# Designing a minibinder against YafQ

The target is the bacterial mRNA interferase YafQ.

Target sequence: MTSKKTAKDKRAVLPRSSDYTKEFLADWQRLSRSGRYDMGKLKQVMMLIIANDEPLGAEWVDHALSGNQWKNCRELHVGGNFLLIYRIEPLSKFEMVVFVRTGTHSELFK

Starting binder sequence: QTEEEEKEKYLKELIEEGLKIYEENSDYSEEQKKKYEALLKMALEKFKERVKENKSISMSRKELKSAFYDFFNTVIKILFMPQ

Co-folded model of the target and the binder:
């Protein structure tokens, strides 16, 4: 019996366009100035989300958030206490990813 | 044949243009430049495949170029995000 992983239908999956919120930009600048966060790793995972070539690896701990304030939002872990919150929005031609917030858990979930 | 082949050829030319713009404007180290270039190329190739798969859409070269650069610019916005 062959154990066969279901092949992903990449023809139906498109790269996403992208944008970011004013709050995300402020978060980014704050984290960059602190020097304590790997901003290159954050940019790397943002590009993986945009390319949408395959599901994010389990190491990112990507998951949906609950609550009306986070409707349609997902969270992943760039590192220990270093989070990225984003949402996926449909468009007429393809999906758009909006990068919503980044920072520590306490900063984002007061 | 020829319409699909011409469309494929033009999309490849647009991708080469986009990659060249990235290369000429990137300040990353060689290692990071190669990593992000690979991600950019992957995204642009997926754009090309989506356009090819939609055989019911007839787009002029002008329309195709416009759609390509709309997508390309959203990706580049992230790659060159200010610090």
């Amino acid at each position: 019996m062959t154990s066969k992983k279901t092949a992903k239908d990449k023809r139906a999956v498109l790269p996403r366009s992208s944008d970011y919120t004013k709050e995300f930009l402020a978060d980014w600048q704050r984290l960059s100035r602190s020097g304590r966060y790997d901003m290159g790793k954050l940019k790397q995972v943002m590009m993986l989300i945009i390319a949408n070539d395959e599901p994010l690896g389990a190491e990112w701990v990507d998951h949906a958030l609950s609550g009306n304030q986070w409707k349609n939002c997902r969270e992943l872990h760039v590192g220990g206490n270093f989070l990225l919150i984003y949402r996926i929005e449909p468009l007429s031609k393809f999906e758009m990813v909006v990068f919503v917030r980044t920072g520590t858990h306490s900063e984002l979930f007061k | 044949q020829t319409e699909e082949e011409e469309k494929e050829k033009y999309l490849k030319e647009l991708i080469e243009e986009g990659l060249k713009i990235y290369e000429e404007n990137s300040d990353y180290s060689e290692e990071q430049k190669k990593k992000y270039e690979a991600l950019l190329k992957m995204a642009l190739e997926k754009f090309k495949e989506r356009v090819k798969e939609n055989k019911s859409i007839s787009m002029s070269r002008k329309e195709l170029k416009s759609a390509f650069y709309d997508f390309f610019n959203t990706v580049i916005k992230i790659l060159f995000m200010p610090q």

All structures and binding effects here are computed rather than measured, and they may be mistaken.

## 1. What do F71Y and Q83E do to the starting design?

The pair is predicted to boost binding, and the variant becomes the incumbent. In the binder's third helix, Tyr71 keeps phenylalanine's contact with target Pro15 and also reaches Ile50. At the binder's C-terminus, Gln83 hydrogen-bonds to target Ser32. Glu83 does so through its backbone, lies against Met39 and forms a salt bridge with Lys43. Either the wider ring contact or the charge pair could account for the gain.

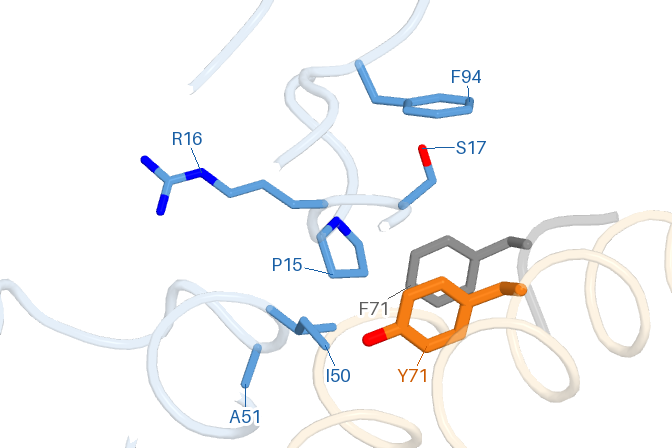
F71Y near target Pro15 and Ile50, with the old side chain gray, the new one orange and the target's residues blue. Dashes in these pictures mark polar contacts in a single prediction; the text counts only contacts that most of the models share.

## 2. How do A43M and T74A affect the complex?

Together they are predicted to stabilize it, and both are carried forward. Ala43, in the binder's second helix, only grazes the target, whereas the longer Met43 settles against target Met47 and Ala51. In the third helix, Ala74 rests on target Ser18 in place of Thr74's backbone hydrogen bond to it. Better nonpolar filling may outweigh the loss of a few contacts with target Lys43 and Met47 elsewhere.

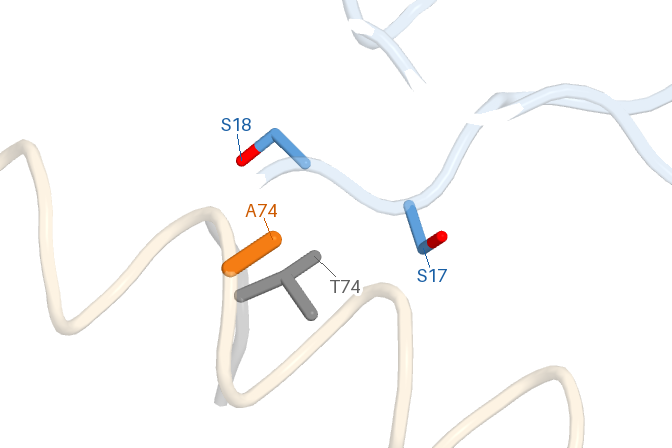
T74A beside target Ser17 and Ser18.

## 3. What happens with I78V and F80L?

These substitutions are predicted to be harmless but bring no gain, so the incumbent stays. Binder Ile78 sits among target Lys43, Met46, Met47, Ile50 and Phe99. Valine, one carbon shorter, keeps the first three, while binder Ala74 picks up Ile50, perhaps compensating. Binder position 80 hardly engages the target with either side chain.

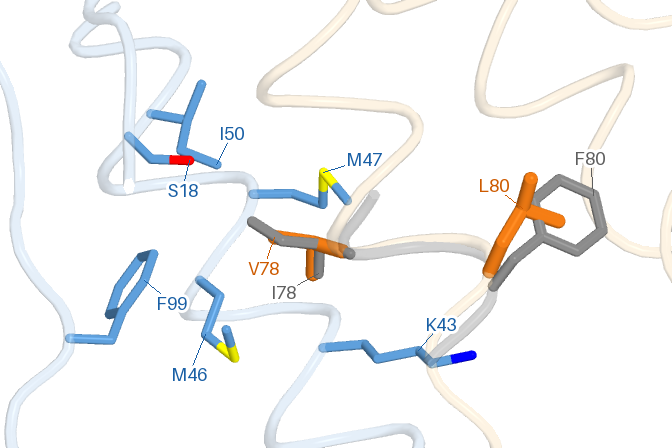
I78V and F80L with target Lys43, Met46, Met47, Ile50 and Phe99.

## 4. What follows from K41L and D70G?

The variant is predicted to bind much more tightly and takes over as the incumbent. Direct contacts do little to explain this: binder position 41 has no lasting contact before or after, and position 70 only skims the target strand around Ser17. Removing aspartate may spare a charged group an awkward place beside that strand. Elsewhere, binder Met59 gains contact with target Leu14 and binder Glu63 with target Lys93, suggesting a subtle change in fit.

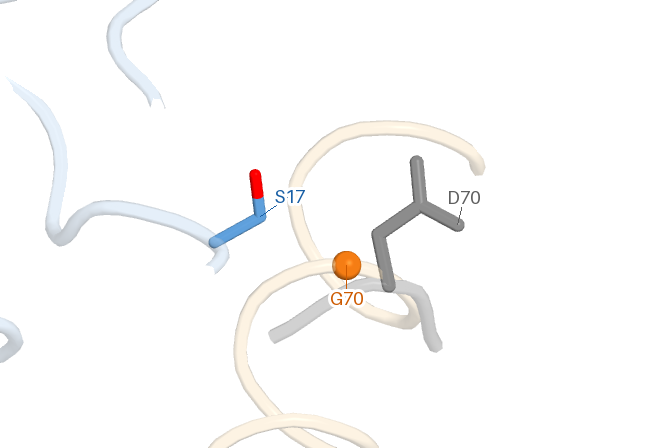
D70G next to target Ser17.

## 5. Where do E63N and V75R lead?

They are predicted to be very harmful, and the incumbent is kept. No reliable binding arrangement emerges, so the new contacts are unknown. In the incumbent's third helix, Glu63 forms a salt bridge with target Lys93 and Val75 lies on target Met47. Asparagine cannot supply that charge, and arginine would bring a long, charged side chain to a nonpolar patch. Either could be responsible.

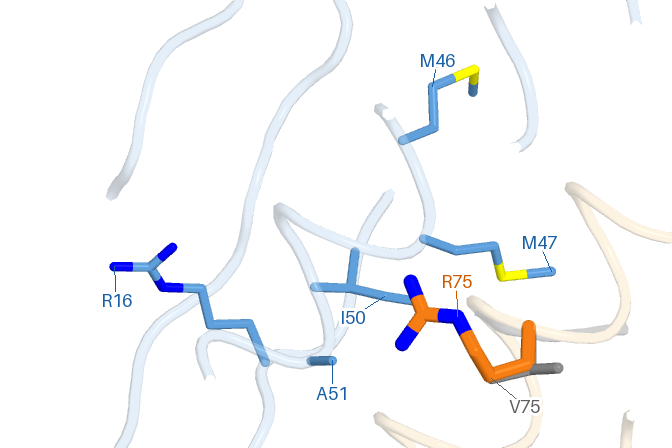
V75R laid onto the earlier design's pose, near target Met46, Met47 and Ile50.

## 6. How does the binder fare with K46Q and M59A?

Binding is predicted to diminish sharply, so neither is adopted. Lys46, in the binder's second helix, pairs with target Asp53, which neutral glutamine merely brushes. Met59, in the following loop, covers target Leu14 and Phe94, and alanine reaches neither. Losing a salt bridge and a hydrophobic contact together plausibly explains the drop, though their shares are unknown.

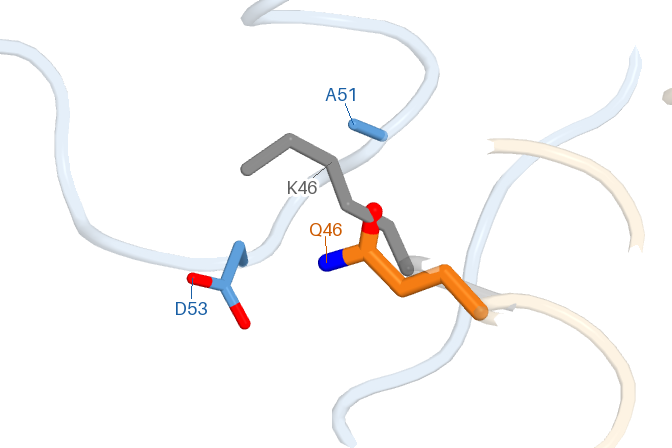
K46Q near target Ala51 and Asp53.

## 7. What is the effect of A74T and I78A?

The pair is predicted to destabilize the complex greatly and is dropped. Binder Thr74 touches target Ser17 and Ser18 just as alanine does. Binder Ala78, however, loses target Phe99 and keeps only glancing contact with Lys43, Met46, Met47 and Ile50. Since valine is tolerated here in step 3, alanine probably leaves too much of this hydrophobic site empty. The restored threonine may add to the cost.

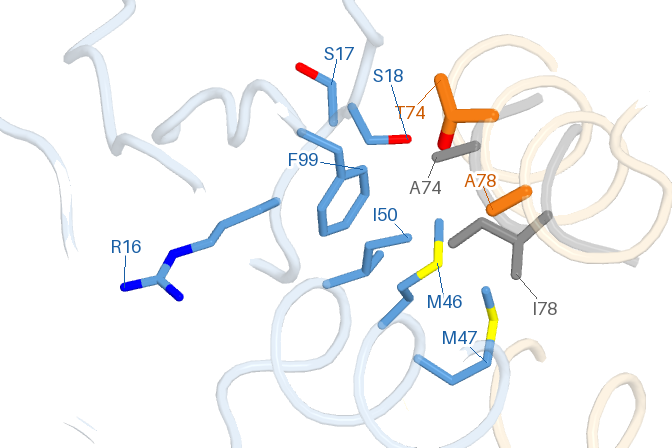
I78A and A74T with target Ser17, Ser18, Met46, Met47, Ile50 and Phe99.

## 8. What comes of P82E and E83L?

Predicted binding is essentially unchanged, and the incumbent remains. In the binder's tail, Glu82 gives up proline's contact with target Leu25 but keeps the backbone hydrogen bond to Trp28, which needs no particular side chain. Leu83 lies against target Met39 and Lys43, replacing Glu83's backbone bond to Arg33. The tail seems able to trade one contact for another.

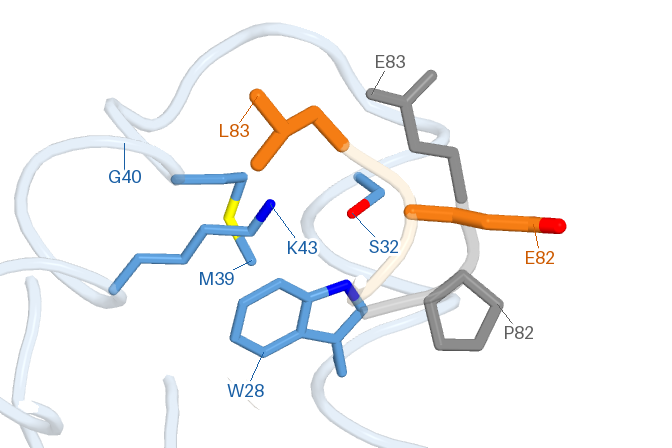
E83L and P82E near target Trp28, Met39 and Lys43, with the old binder laid onto the new pose.

## 9. How do S56G and M81F change binding?

This variant is predicted to bind far more weakly and is set aside. Binder Met81 nestles against target Tyr20, Phe24 and Trp28. Phenylalanine keeps these and adds Leu25 and Met46, but binder Lys77 loses target Tyr20 and binder Pro82 loses target Leu25. The rigid ring may displace its neighbors. Alternatively, glycine may loosen the binder's loop at position 56, although neither residue there holds a contact with the target.

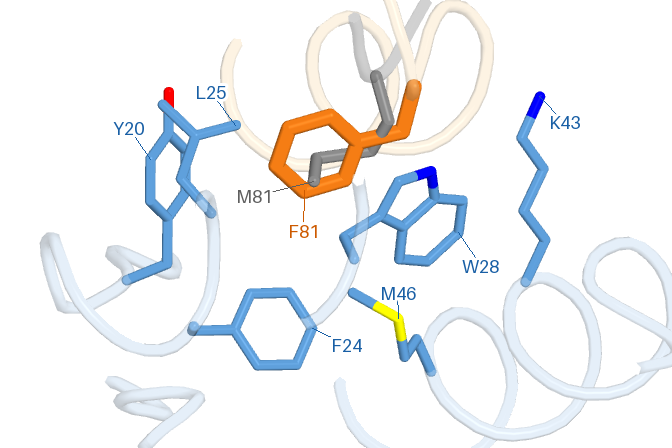
M81F among target Tyr20, Phe24, Leu25, Trp28 and Met46.

## 10. What do K77M and M81L bring?

The change is predicted to be harmless, with no advantage to displace the incumbent. Binder Met77 cannot form lysine's salt bridge with target Asp19, but it lies along Asp19, Tyr20 and Phe99. Binder Leu81 keeps target Trp28 and exchanges Tyr20 and Phe24 for Met46. New nonpolar contacts appear to offset what is lost.

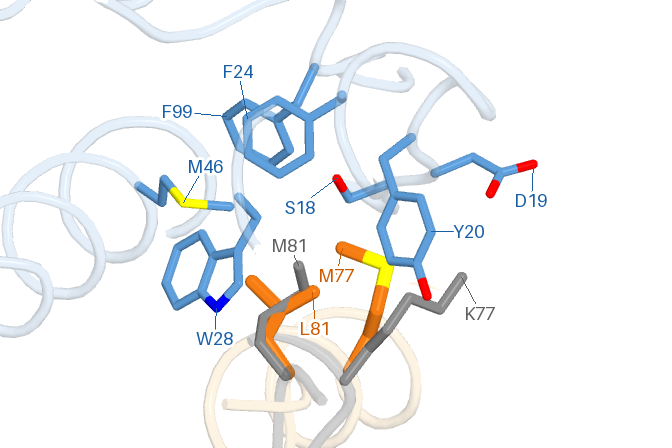
M81L and K77M with target Asp19, Tyr20, Phe24, Trp28, Met46 and Phe99.

## 11. How does the complex respond to M43F and Y71D?

It is predicted to be strongly destabilized, so the incumbent stands. Binder Phe43 loses methionine's hold on target Met47 and only grazes Ile50. Binder Asp71 replaces a ring seated on target Pro15 and Ile50 with a short, charged group that makes only faint contacts. Binder Ile78 also loses target Ile50. Poorer coverage of this hydrophobic surface is a likely cause, to which both substitutions may contribute.

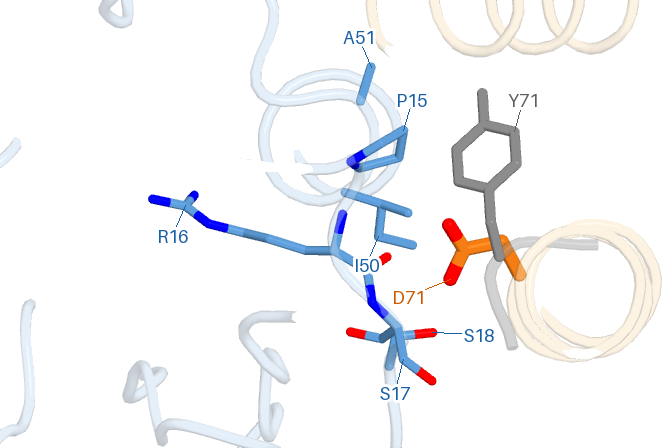
Y71D near target Pro15, Arg16, Ser17, Ser18 and Ile50.

## 12. What results from E63Y and G70N?

A large loss of binding is predicted, and both are discarded. Binder Tyr63 touches target Leu14 and Lys93 but forfeits glutamate's salt bridge. Binder Asn70 meets target Phe94, whereas glycine sits lightly by Ser17 and Ser18. Binder Ile78 also loses target Lys43 and Ile50, so added bulk may shift the third helix. That reading fits step 4, though neither step isolates position 70.

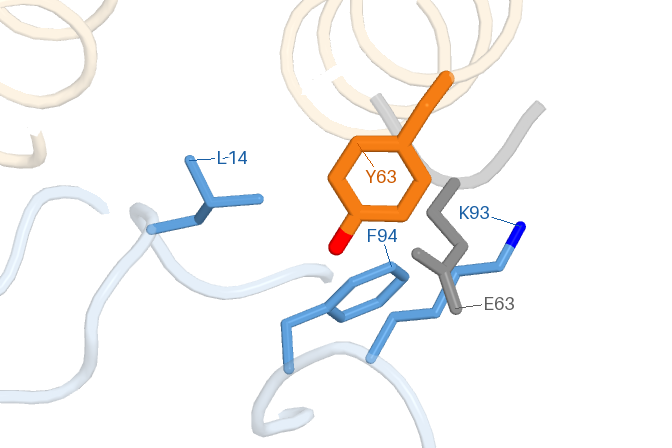
E63Y beside target Leu14, Lys93 and Phe94.

## 13. What difference do R50K and L79I make?

They are predicted to leave binding about level, and the incumbent is retained. Arg50, in the binder's second helix, hydrogen-bonds to the backbone of target Val13, Ala51 and Asn52. Lysine loses those bonds but keeps contact with Pro15 and the salt bridge to Asp53. Binder Ile79 preserves leucine's contact with target Met47 and backbone bond to Lys43. Arginine's network may contribute less than its extent suggests.

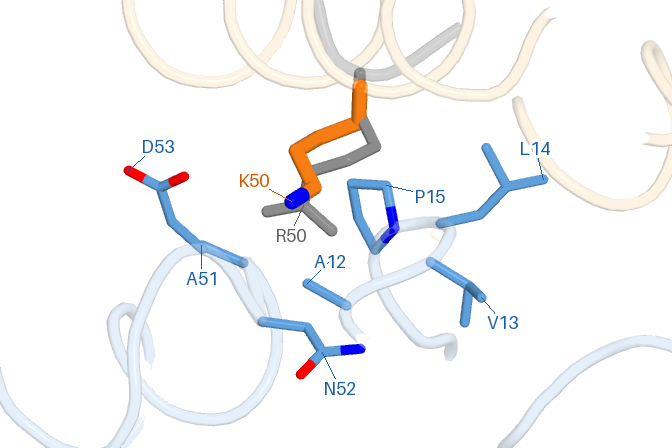
R50K with target Val13, Leu14, Pro15, Ala51, Asn52 and Asp53.

## 14. How do I57L and V75I fare?

The substitutions are predicted to be helpful, making this the new incumbent. Each keeps its partner: binder Leu57 lies on target Val13, and binder Ile75 on target Met47. Isoleucine's extra carbon may fill the space more snugly. Binder Met43 also gains target Ile50, and binder Phe47 gains target Leu14. Such small packing adjustments seem to outweigh a new approach between like charges, binder Arg50 and target Arg11.

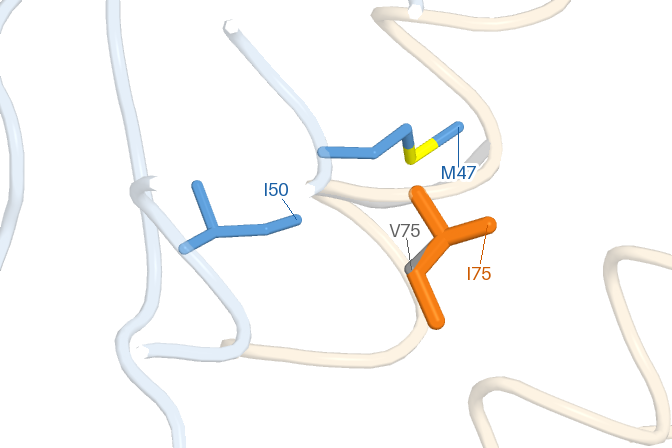
V75I near target Met47 and Ile50.

## 15. What happens with F47H and N54D?

This pair is predicted to be severely harmful and is not kept. The variant has no dependable pose, so only the old contacts offer clues. Binder Phe47 covers target Leu14 and Pro15, a nonpolar surface that probably suits histidine less well. Binder Asn54, in the loop after the second helix, hydrogen-bonds to the backbone of target Val13. Aspartate adds a charge and lacks the amide that can donate such a bond.

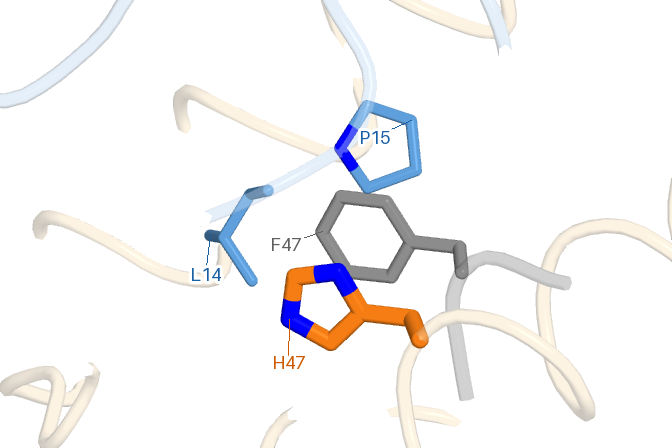
F47H laid onto the earlier design's pose, beside target Leu14 and Pro15.

## 16. What do D27K and A67G do?

Their predicted effect is neutral, leaving the incumbent in place. Binder position 27 lies in a loop without lasting target contact, which may explain why reversing its charge is tolerated. In the third helix, Gly67 loses most of alanine's contact with target Phe94. Binder Phe47 trades target Leu14 for Phe94, possibly making up the difference.

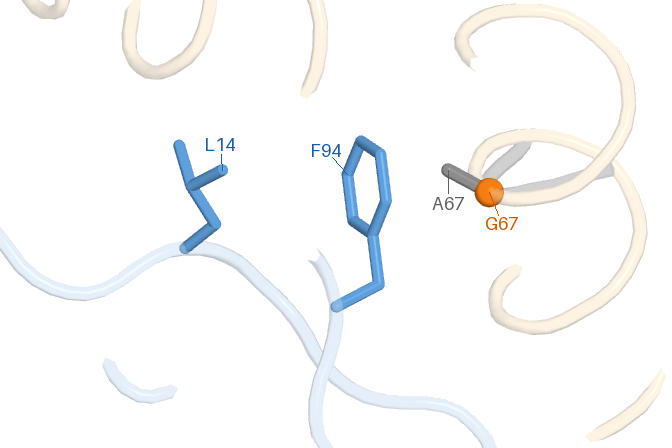
A67G near target Leu14 and Phe94.

## 17. Where do R50A and K77M leave binding?

The variant is predicted to bind about as tightly as the incumbent, which stays. Binder Ala50 still touches target Leu14 and Pro15. It loses arginine's hydrogen bonds to the target backbone, but also escapes the like charge of target Arg11, and these effects may cancel. Binder Met77 again swaps the salt bridge with target Asp19 for contact with Tyr20 and Phe99. Neither positive charge appears essential.

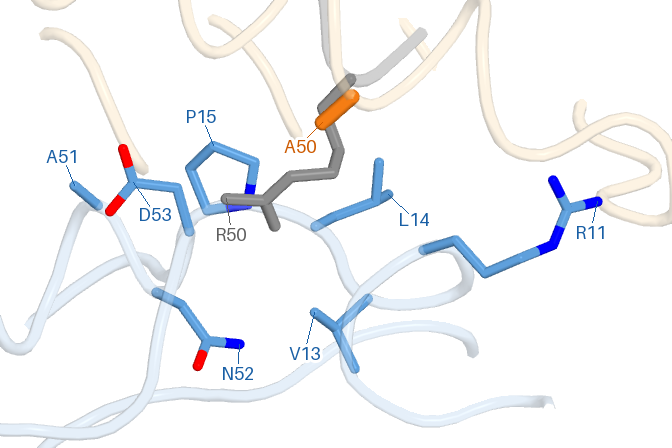
R50A with target Arg11, Leu14, Pro15, Ala51 and Asn52.

## 18. What is the effect of L39F and N54M?

They are predicted to diminish binding, and the incumbent holds. Phe39, in the binder's second helix, presses on target Met47, which leucine only brushes. Binder Met54 lies along target Ala12, Val13 and Leu14 but loses asparagine's backbone hydrogen bond. Binder Tyr36 also loses its bond to target Lys43, and binder Met43 its contact with target Ile50. The added packing apparently fails to repay these losses.

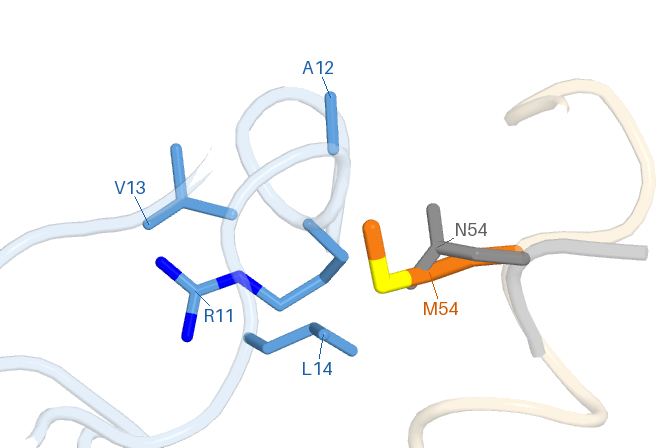
N54M alongside target Arg11, Ala12, Val13 and Leu14.

## The resulting design

The best design comes from step 14 and carries K41L, A43M, I57L, D70G, F71Y, T74A, V75I and Q83E. It is predicted to bind far more tightly than the starting binder, with a confidently modelled interface.

Final binder sequence: QTEEEEKEKYLKELIEEGLKIYEENSDYSEEQKKKYEALLLMMLEKFKERVKENKSLSMSRKELKSAFYGYFNAIIKILFMPE

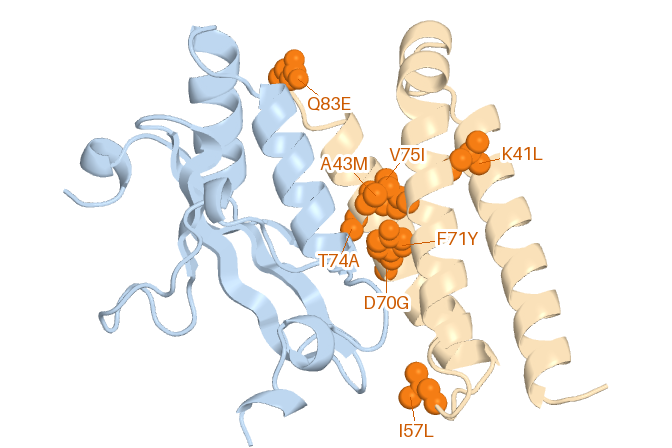
The whole final complex, with the target pale blue, the binder pale orange and side chains that differ from the start as orange spheres.

## What YafQ wants from a binder

The predictions favor well-fitted hydrophobic cover of target Met46, Met47, Ile50 and Phe99, supplied by binder Met43, Ile75 and Ile78, with valine tolerated at 78. They favor aromatic rings at binder positions 47 and 71 around target Pro15, and methionine at 59 over target Leu14 and Phe94. Methionine or leucine suits binder position 81 beside target Trp28, while small residues suit 70 and 74 along target Ser17 and Ser18.

The polar contacts that seem worth keeping are binder Lys46 with target Asp53, binder Glu63 with target Lys93, and binder Asn54 with the backbone of target Val13. Binder positions 50, 77, 82 and 83 look more forgiving.

Because substitutions come in pairs, individual blame remains an inference. With that caution, the predictions argue against charge at binder positions 71 and 75, alanine at 59 or 78, histidine at 47, a larger residue at 70, and phenylalanine at 39, 43 or 81, even where it adds contacts.